Fitting an antibody to a Pseudomonas Tox-REase-7 domain

A surface crowded with charged and polar side chains is comfortable in water, so a binder must make up for the water it displaces. That is the problem at this site on a Tox-REase-7 domain-containing protein from Pseudomonas, where acids, bases and a few nonpolar residues spread over helices, loops and a strand. All structures and binding changes described here are a computational model's predictions, not observations.

Target: MKFDGIEDINGITLIDRKTALTTFDKQIQSVQRVSAALKQNPGVKAVFEFPNQKAADRATDILVEQNIRNISVRVAP

Starting antibody Fv: VH: EVKLVESGGGLVQPGGSLKLSCATSGFTFSNYNMYWVRQNSEKRLEWVAFILDSNSRPFYADIVKGRFTISRDNAKNTLYLQMSRLKSEDTAMYYCTREVEHYNGDQGYIDAIGDWGQGTLVTVSA VL: DIQMTQTTSSLSASLGDRVTISCRASQDISNELNWYQQKPDGTVKLLIFYTSNLESGVPSRFSGSGSGTDYSLTISNLEQEDIATYFCQQNYKYYITFGGGTKLEIL

Modelled complex:
């Protein structure tokens, strides 16, 4: 997965802008690989950005259902 | 030193409401997912709710959905649990807990509940 | 829901003994199993995470093992401070669940 930007607040924060996160197998596998990579790289954080709160909330629910809590979600209109 | 201090417990009648608070210090509160876990009179531990650090989105055990609301105020370093329509089976010691990253050489960093407060007692009795 | 079962609710042992506490999950939890110690005063702390990894500051006489549905906590060379109740907890799903606890008393 490629990220759209980097913020350097307390290390490296990788930013990925998405329209939506879905439960398609390829997307789930991709976010699981991101989560696993973050576990191996404690100085790196990841943020998924969504255009509105509904998309962000759905994405948060999907991540939690996959037991992924190390990827942050925010709204960026 | 990480500190988690619960308050707001007490005696309440069935159908009543109570709001618990957990004052935190010794860490950057906004960076951590937070949980409420309760221990009933039979000493069984039950997860109640957790709230994410990043967007404060809450998640609940089925038995409290619609009755309890977890929230956080990151400016005050405080976690809350608003309890409504209380039942006798809600009688328990309520613990504020913090999820932390733990290192495993093969798996890297793994999230687990690592810090617990002392608890606040809620008694629901007619 | 994933049920966690500790069939032994209490046990007694002598100082210096070795004891093993069992925990069974109702389904495979892929080693996502933690152990907690609750002292008589109510204080709870994490002992072991991910089946076998000791939390910082936990004495090496504590160890954990298991896989699939069957997990164990072993305490060797029991000391007076080990008087406590021990809980297993699955971390495989976000709706975490705990075993019923095993109370350890030292004779």
């Amino acid at each position: 997965m490629k990220f759209d930007g980097i913020e350097d607040i307390n290390g490296i924060t990788l930013i990925d802008r998405k329209t939506a996160l879905t439960t398609f197998d390829k997307q789930i596998q991709s976010v699981q690989r991101v989560s696993a990579a973050l576990k191996q790289n404690p100085g790196v954080k990841a943020v998924f950005e969504f255009p509105n709160q509904k998309a962000a909330d759905r994405a948060t629910d999907i991540l939690v259902e996959q037991n992924i809590r190390n990827i942050s979600v925010r709204v960026a209109p | 030193e990480v500190k988690l201090v619960e308050s707001g417990g007490g005696l309440v009648q069935p159908g009543g409401s109570l709001k618990l608070s957990c004052a935190t210090s010794g860490f950057t509160f906004s960076n951590y997912n937070m949980y409420w876990v309760r221990q009933n009179s039979e000493k069984r531990l039950e997860w109640v709710a957790f709230i994410l650090d990043s967007n404060s989105r809450p998640f609940y055990a089925d038995i409290v959905k619609g009755r309890f609301t977890i929230s956080r105020d990151n400016a005050k370093n405080t976690l809350y649990l608003q309890m409504s329509r209380l039942k006798s089976e809600d009688t328990a010691m309520y613990y504020c807990t913090r999820e932390v990253e733990h290192y495993n050489g093969d798996q890297g960093y793994i999230d687990a509940i690592g810090d617990w407060g002392q608890g606040t007692l809620v008694t629901v009795s007619a | 829901d994933i049920q966690m079962t500790q069939t032994t609710s209490s046990l007694s042992a002598s100082l210096g003994d070795r004891v093993t506490i069992s925990c069974r999950a109702s389904q495979d939890i892929s080693n996502e199993l933690n152990w907690y110690q609750q002292k008589p005063d109510g204080t709870v702390k994490l002992l072991i995470f991910y089946t076998s990894n000791l939390e910082s500051g936990v004495p090496s006489r504590f160890s954990g093992s298991g896989s699939g549905t069957d997990y164990s906590l072993t305490i060797s060379n029991l000391e007076q401070e080990d008087i406590a109740t021990y809980f297993c907890q699955q971390n495989y799903k976000y709706y975490i669940t705990f075993g019923g606890g095993t109370k350890l008393e030292i004779l």

Numbering runs sequentially along each chain, and antibody residues are marked heavy or light. Each variant is made from, and compared with, the parent sequence, meaning the best design so far.

Heavy Ser54, in CDR-H2, rests against target Ser72. With tyrosine in place of Ser54, would binding suffer?

Result: No, predicted binding improves greatly. Tyrosine reaches target Val73 as well as Ser72, and its broad ring probably covers more of this strand. The swap enters the parent sequence.

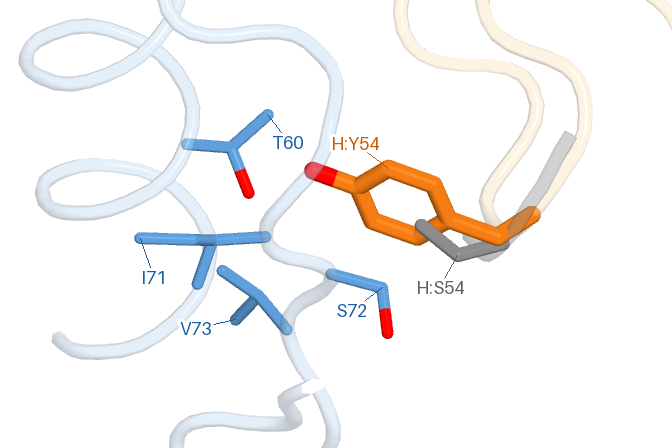
Tyrosine in place of heavy Ser54 near target Ser72 and Val73, with the old side chain gray, the new one orange and the target blue. Each close-up shows one of several predicted models, with close polar atoms joined by dashes; a bond that most other predictions lack is treated as absent in the text.

Heavy Phe50 touches target Val64, heavy Arg57 pairs with target Asp57 and Asp61, and light Tyr94 meets target Val64 and Glu65. Is leucine in place of both heavy residues, with arginine in place of light Tyr94, harmful or helpful?

Result: Very harmful, the model suggests. No reliable bound arrangement emerges. Removing rings and salt bridges along one target helix could explain this, though no single swap can be blamed.

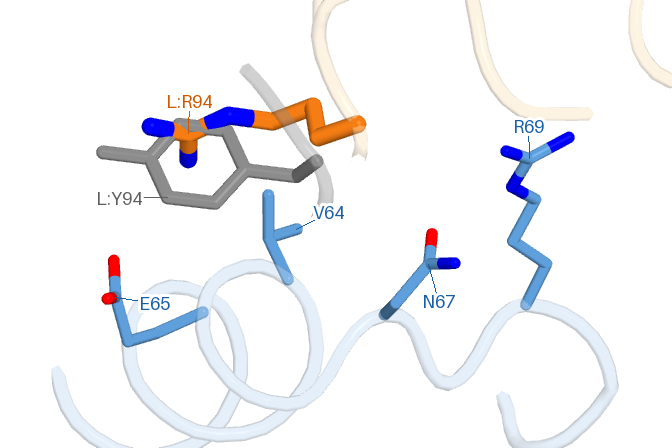
Arginine in place of light Tyr94, near target Val64, Glu65 and Arg69.

In CDR-H3, heavy Tyr109 contacts target Lys39 and Pro42, while heavy Asp111 grazes target Arg69. Light Lys93 skims target Asn67. Do valine in place of Tyr109, phenylalanine in place of Asp111 and arginine in place of Lys93 make association less stable?

Result: No, the modelled association becomes more stable. Valine and arginine preserve the old contacts, phenylalanine lies against target Arg69, and heavy Tyr103 now meets target Pro42. Aromatic rings suit arginine's flat, charged end, which may contribute. All three swaps carry forward.

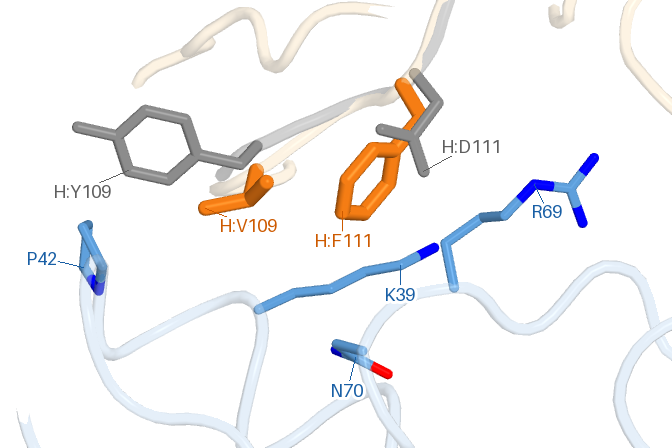
Valine in place of heavy Tyr109 and phenylalanine in place of heavy Asp111, near target Pro42 and Arg69.

Heavy Tyr54 covers the target strand, heavy Gly108 brushes target Lys39 and Gln40, and heavy Phe111 meets target Arg69. Is binding better with glutamate in place of Tyr54, isoleucine in place of Gly108 and aspartate in place of Phe111, or not?

Result: Not better, and predicted to be much worse. The antibody cannot be placed with confidence, so lost ring contacts and a crowded loop are only possible causes.

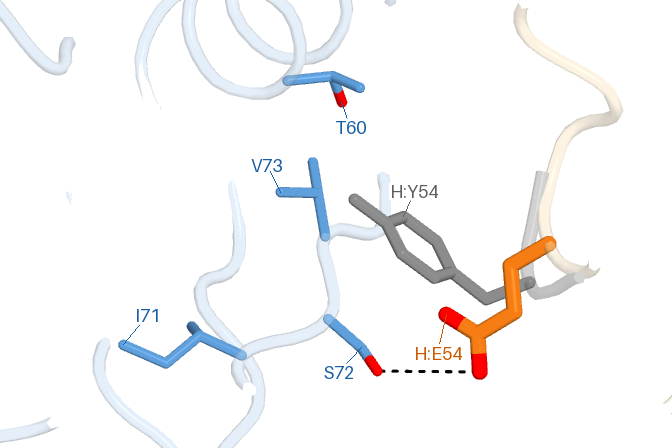
Glutamate in place of heavy Tyr54, near target Ser72 and Val73.

Heavy Leu52, Tyr103 and Phe111 touch target Val64, Pro42 and Arg69, respectively. With methionine in place of both Leu52 and Phe111, and phenylalanine in place of Tyr103, is the binder better, worse or equivalent?

Result: A far worse binder, as computed. Heavy Met52 adds target Thr60 and heavy Phe103 keeps the proline contact, but heavy Met111 meets target Asn70 instead of Arg69. Losing the ring on that arginine may outweigh the added contacts.

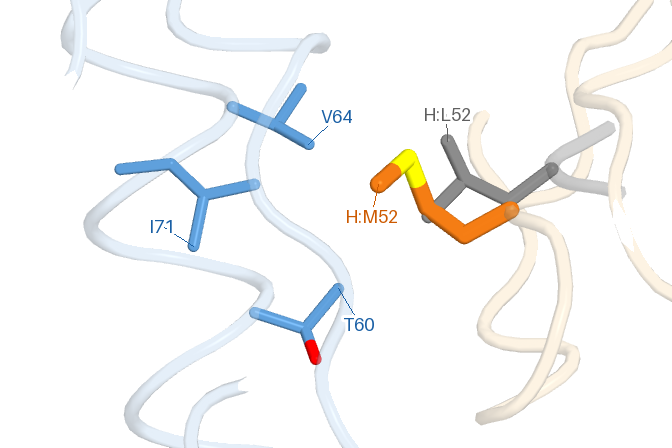
Methionine in place of heavy Leu52, near target Thr60 and Val64.

Heavy Gln107 has a backbone hydrogen bond to target Gln40. With glutamate in place of Gln107, would binding suffer?

Result: No, it is expected to hold about steady. The bond remains, presumably because it does not use the swapped side chain. The parent sequence keeps glutamine.

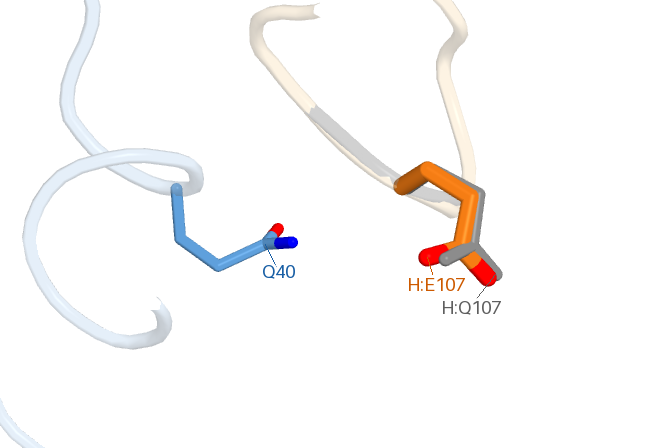
Glutamate in place of heavy Gln107, beside target Gln40.

Heavy Gln107, heavy Val109 and light Asn91 bond through their backbones to target Gln40, Lys39 and Asn67, respectively, and the valine also touches target Pro42. Is glutamate in place of Gln107, with glutamine in place of Val109 and methionine in place of Asn91, harmful or helpful?

Result: Helpful, by prediction. The backbone bonds survive. Heavy Gln109 leaves the proline, leans on target Lys39 and hydrogen-bonds to target Asn70, while light Met91 settles against target Arg69. Since the glutamate alone changes little, the other swaps probably supply the gain. All three join the parent sequence.

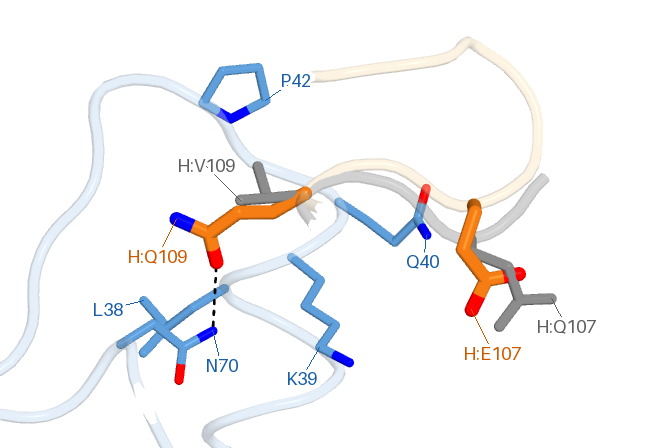
Glutamine in place of heavy Val109 and glutamate in place of heavy Gln107, near target Lys39, Gln40 and Asn70.

Heavy Phe50 sits against target Val64. Does arginine in place of Phe50 make association less stable?

Result: Yes, the computed association is far less stable. The valine contact disappears, and the new positive charge lies close to target Arg69. Repulsion likely compounds the loss of nonpolar packing.

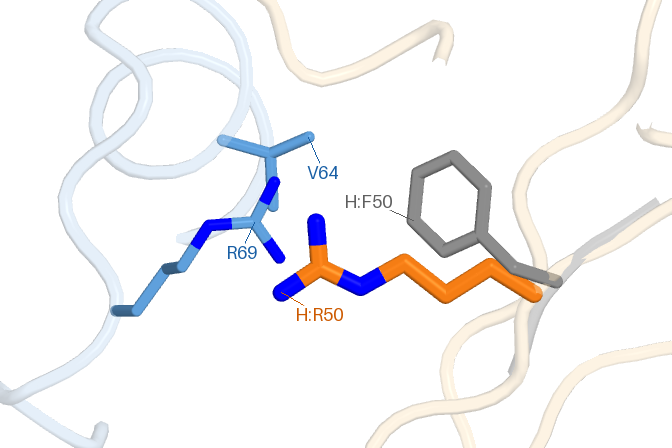
Arginine in place of heavy Phe50, near target Val64 and Arg69.

Heavy Tyr54 now spans target Thr60, Ser72 and Val73, heavy Arg57 pairs with the target's aspartates, and heavy Phe111 covers target Arg69. Is binding better with tryptophan in place of Tyr54 and valine in place of both Arg57 and Phe111, or not?

Result: No, predicted binding is much worse, and the complex has no dependable structure. Valine offers neither charge nor a ring, a plausible cost, while tryptophan's own effect remains unknown.

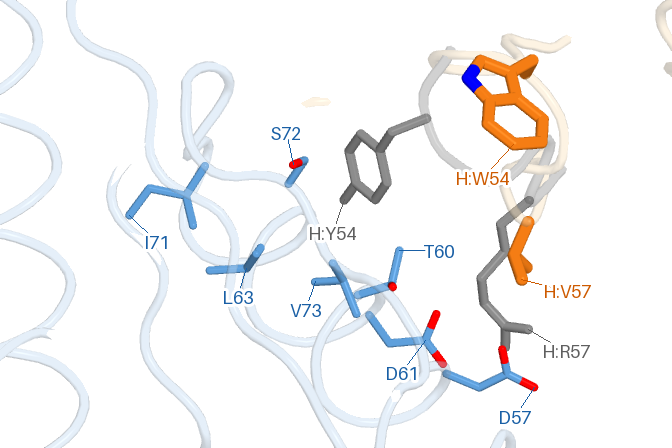
Valine in place of heavy Arg57 and tryptophan in place of heavy Tyr54, overlaid on the parent's pose near target Asp57, Asp61 and Val73.

Heavy Glu99 forms a salt bridge with target Arg69, which heavy Phe111 also touches, and heavy Tyr54 lies on the strand. With glutamate in place of Tyr54, tyrosine in place of Glu99 and aspartate in place of Phe111, is the binder better, worse or equivalent?

Result: Much worse in the model. Heavy Asp111 takes over the salt bridge, but heavy Tyr99 hardly reaches the arginine and heavy Glu54 retains only target Ser72. Backbone bonds to target Lys39 and Gln40 also vanish. A relocated charge pair seemingly cannot offset these losses.

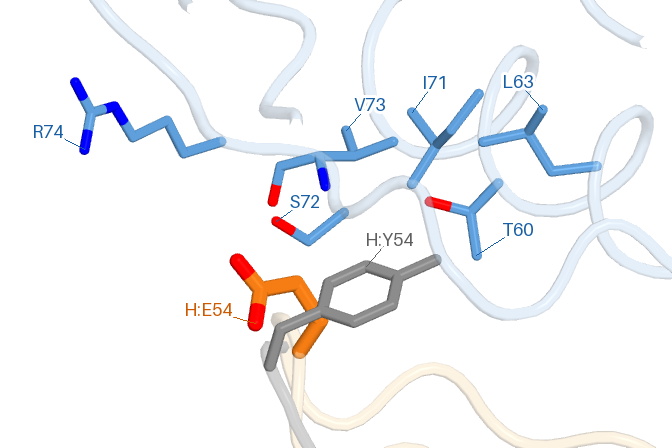
Glutamate in place of heavy Tyr54, near target Thr60, Ser72 and Val73.

Heavy Tyr103 rests on target Pro42. With aspartate in place of Tyr103, would binding suffer?

Result: Yes, predicted binding suffers. Aspartate only brushes the proline, probably because a short, charged side chain is a poor partner for that nonpolar ring.

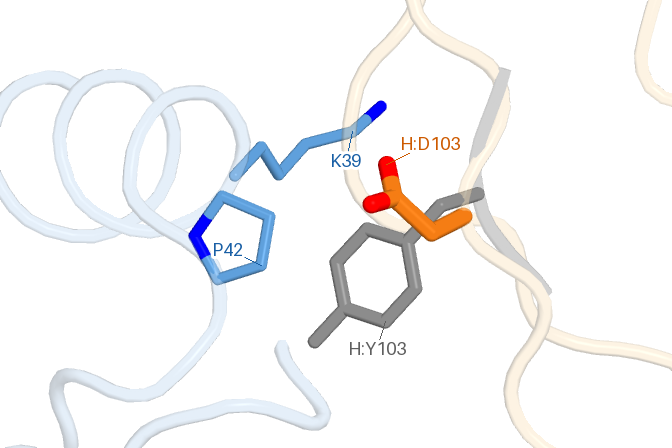
Aspartate in place of heavy Tyr103, near target Lys39 and Pro42.

Heavy Tyr54 contacts the strand, heavy Gly108 skims target Lys39 and Gln40, and heavy Phe111 meets target Arg69. Is leucine in place of both Tyr54 and Gly108, with aspartate in place of Phe111, harmful or helpful?

Result: Severely harmful, according to the prediction. The bound geometry is too uncertain for contacts to explain why.

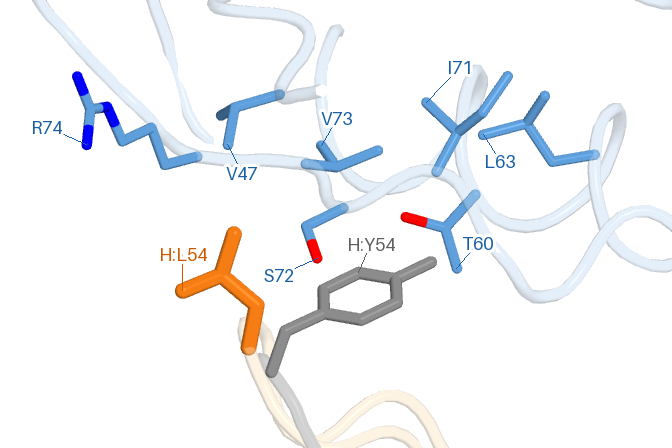
Leucine in place of heavy Tyr54, near target Thr60, Ser72 and Val73.

Heavy Tyr103 and Phe111 lie against target Pro42 and Arg69, respectively, and heavy Gly108 grazes target Lys39 and Gln40. Do histidine in place of Tyr103, arginine in place of Gly108 and asparagine in place of Phe111 make association less stable?

Result: Yes, modelled stability falls sharply. Histidine keeps the proline contact and arginine gains nothing. Asparagine scarcely reaches target Arg69, light Met91 loses its packing there, and heavy Glu107 loses its bond to target Gln40. CDR-H3 may be sitting differently.

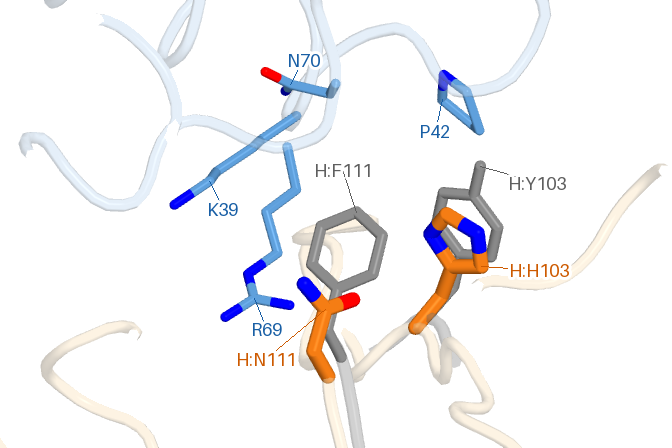
Histidine in place of heavy Tyr103 and asparagine in place of heavy Phe111, near target Pro42 and Arg69.

Light Tyr94, in CDR-L3, nestles among target Val64, Asn67, Ile68 and Arg69 and hydrogen-bonds to the isoleucine's backbone. Is binding better with phenylalanine in place of Tyr94, or not?

Result: Not better; the prediction is about unchanged. That hydrogen bond goes while the packing stays, suggesting that the hydroxyl adds little. The parent sequence retains tyrosine.

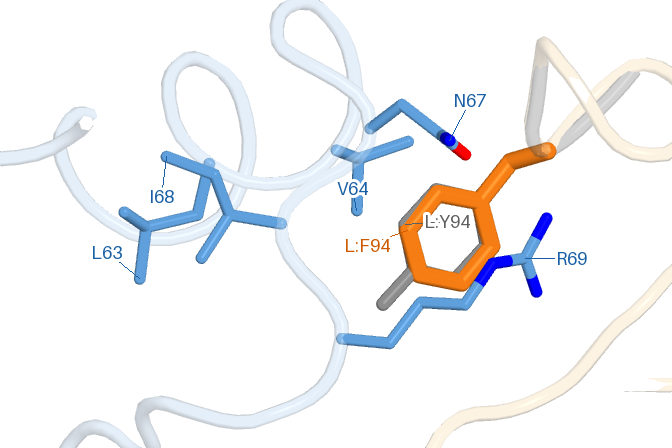
Phenylalanine in place of light Tyr94, near target Val64, Asn67, Ile68 and Arg69.

Heavy Leu52 now only skims target Thr60 and Val64, heavy Tyr103 meets target Pro42, and light Tyr92 bonds through its backbone to target Asn67. With alanine in place of Leu52, isoleucine in place of Tyr103 and glutamate in place of Tyr92, is the binder better, worse or equivalent?

Result: A worse binder, by computation. The proline contact and backbone bond persist, and CDR-H2 gains hydrogen bonds, but heavy Tyr54 loses target Val73. The smaller alanine may let that loop shift, though the swaps cannot be separated.

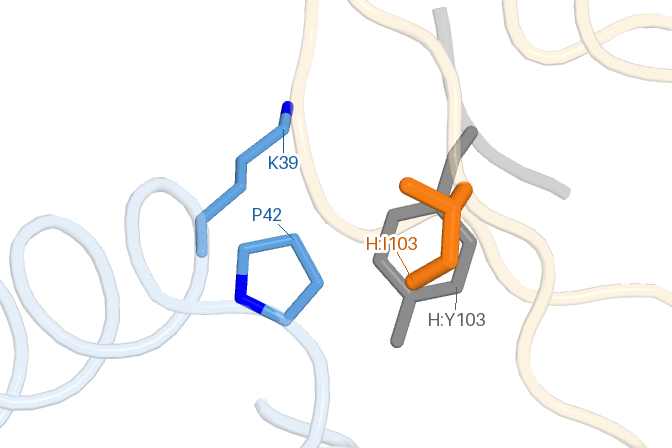
Isoleucine in place of heavy Tyr103, near target Lys39 and Pro42.

Heavy Tyr54 covers the strand, heavy Tyr103 touches target Pro42, and light Met91 flanks target Arg69. With glutamate in place of Tyr54, aspartate in place of Tyr103 and asparagine in place of Met91, would binding suffer?

Result: Yes, it is expected to suffer badly. Aspartate still meets the proline, but glutamate finds no lasting partner and asparagine keeps only the backbone bond to target Asn67. Reduced packing at separate spots is a likely cause.

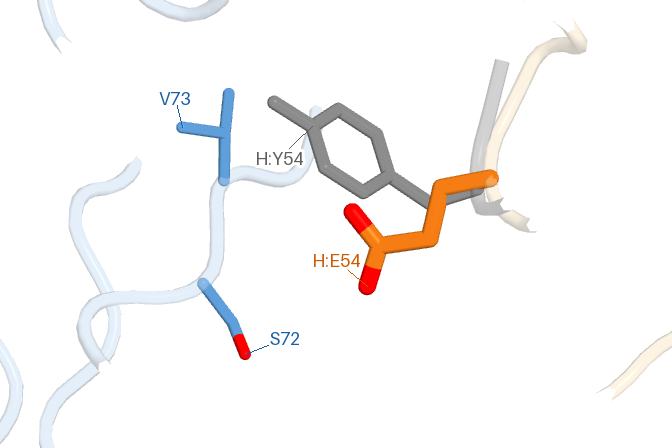
Glutamate in place of heavy Tyr54 near target Ser72 and Val73, with the parent overlaid on the variant's pose.

Heavy Arg57 bridges target Asp57 and Asp61, heavy Gly108 brushes target Lys39 and Gln40, and light Tyr92 bonds to target Asn67. Is alanine in place of Arg57, with leucine in place of Gly108 and phenylalanine in place of Tyr92, harmful or helpful?

Result: Strongly harmful, as modelled. Light Phe92 keeps the backbone bond, but the salt bridges disappear, heavy Glu107 loses its bond to target Gln40, and light Met91 slips off target Arg69. Lost charge pairing and added bulk in CDR-H3 may both contribute.

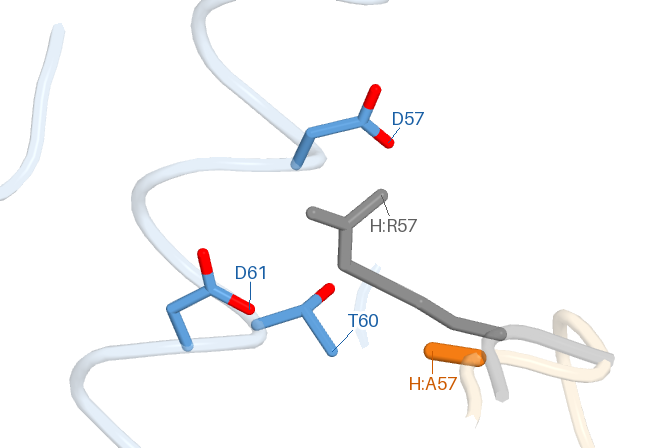
Alanine in place of heavy Arg57, near target Asp57, Thr60 and Asp61.

The best design overall comes from the seventh variant and is predicted to bind far better than the start. Its new residues are heavy Tyr54, Glu107, Gln109 and Phe111, and light Met91 and Arg93.

Final antibody: VH: EVKLVESGGGLVQPGGSLKLSCATSGFTFSNYNMYWVRQNSEKRLEWVAFILDYNSRPFYADIVKGRFTISRDNAKNTLYLQMSRLKSEDTAMYYCTREVEHYNGDEGQIFAIGDWGQGTLVTVSA VL: DIQMTQTTSSLSASLGDRVTISCRASQDISNELNWYQQKPDGTVKLLIFYTSNLESGVPSRFSGSGSGTDYSLTISNLEQEDIATYFCQQMYRYYITFGGGTKLEIL

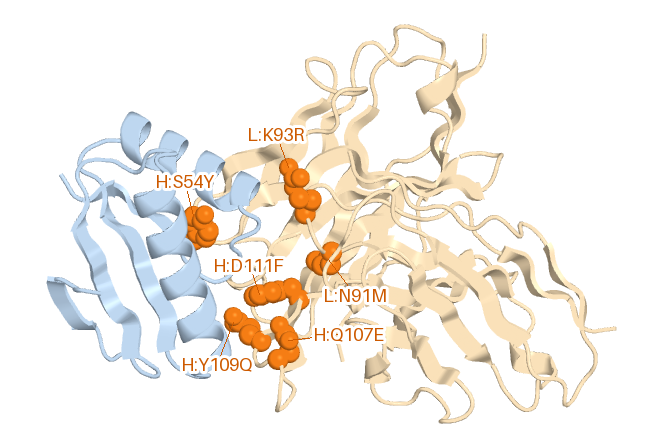
The final complex, with the target pale blue, the antibody pale orange and the changed side chains as orange spheres.

What does this target want from a binder? The predictions favor broad side chains over its exposed surface: tyrosine at heavy 54 against target Thr60, Ser72 and Val73, phenylalanine at heavy 50 on target Val64, and tyrosine at heavy 103 on target Pro42. Single swaps support each choice. At light 94, either tyrosine or phenylalanine serves.

On the less direct evidence of combined swaps, they also favor surrounding target Arg69 with an acid at heavy 99, an aromatic ring at heavy 111 and methionine at light 91. Arginine at heavy 57 suits the target's aspartates, and glutamine at heavy 109 suits target Lys39 and Asn70.

The predictions discourage a positive charge at heavy 50 and a short acid at heavy 103. Every variant that gives up heavy Tyr54, Arg57, Gly108 or Phe111 also fares much worse in the model, though always alongside other swaps, so these residues are safest kept.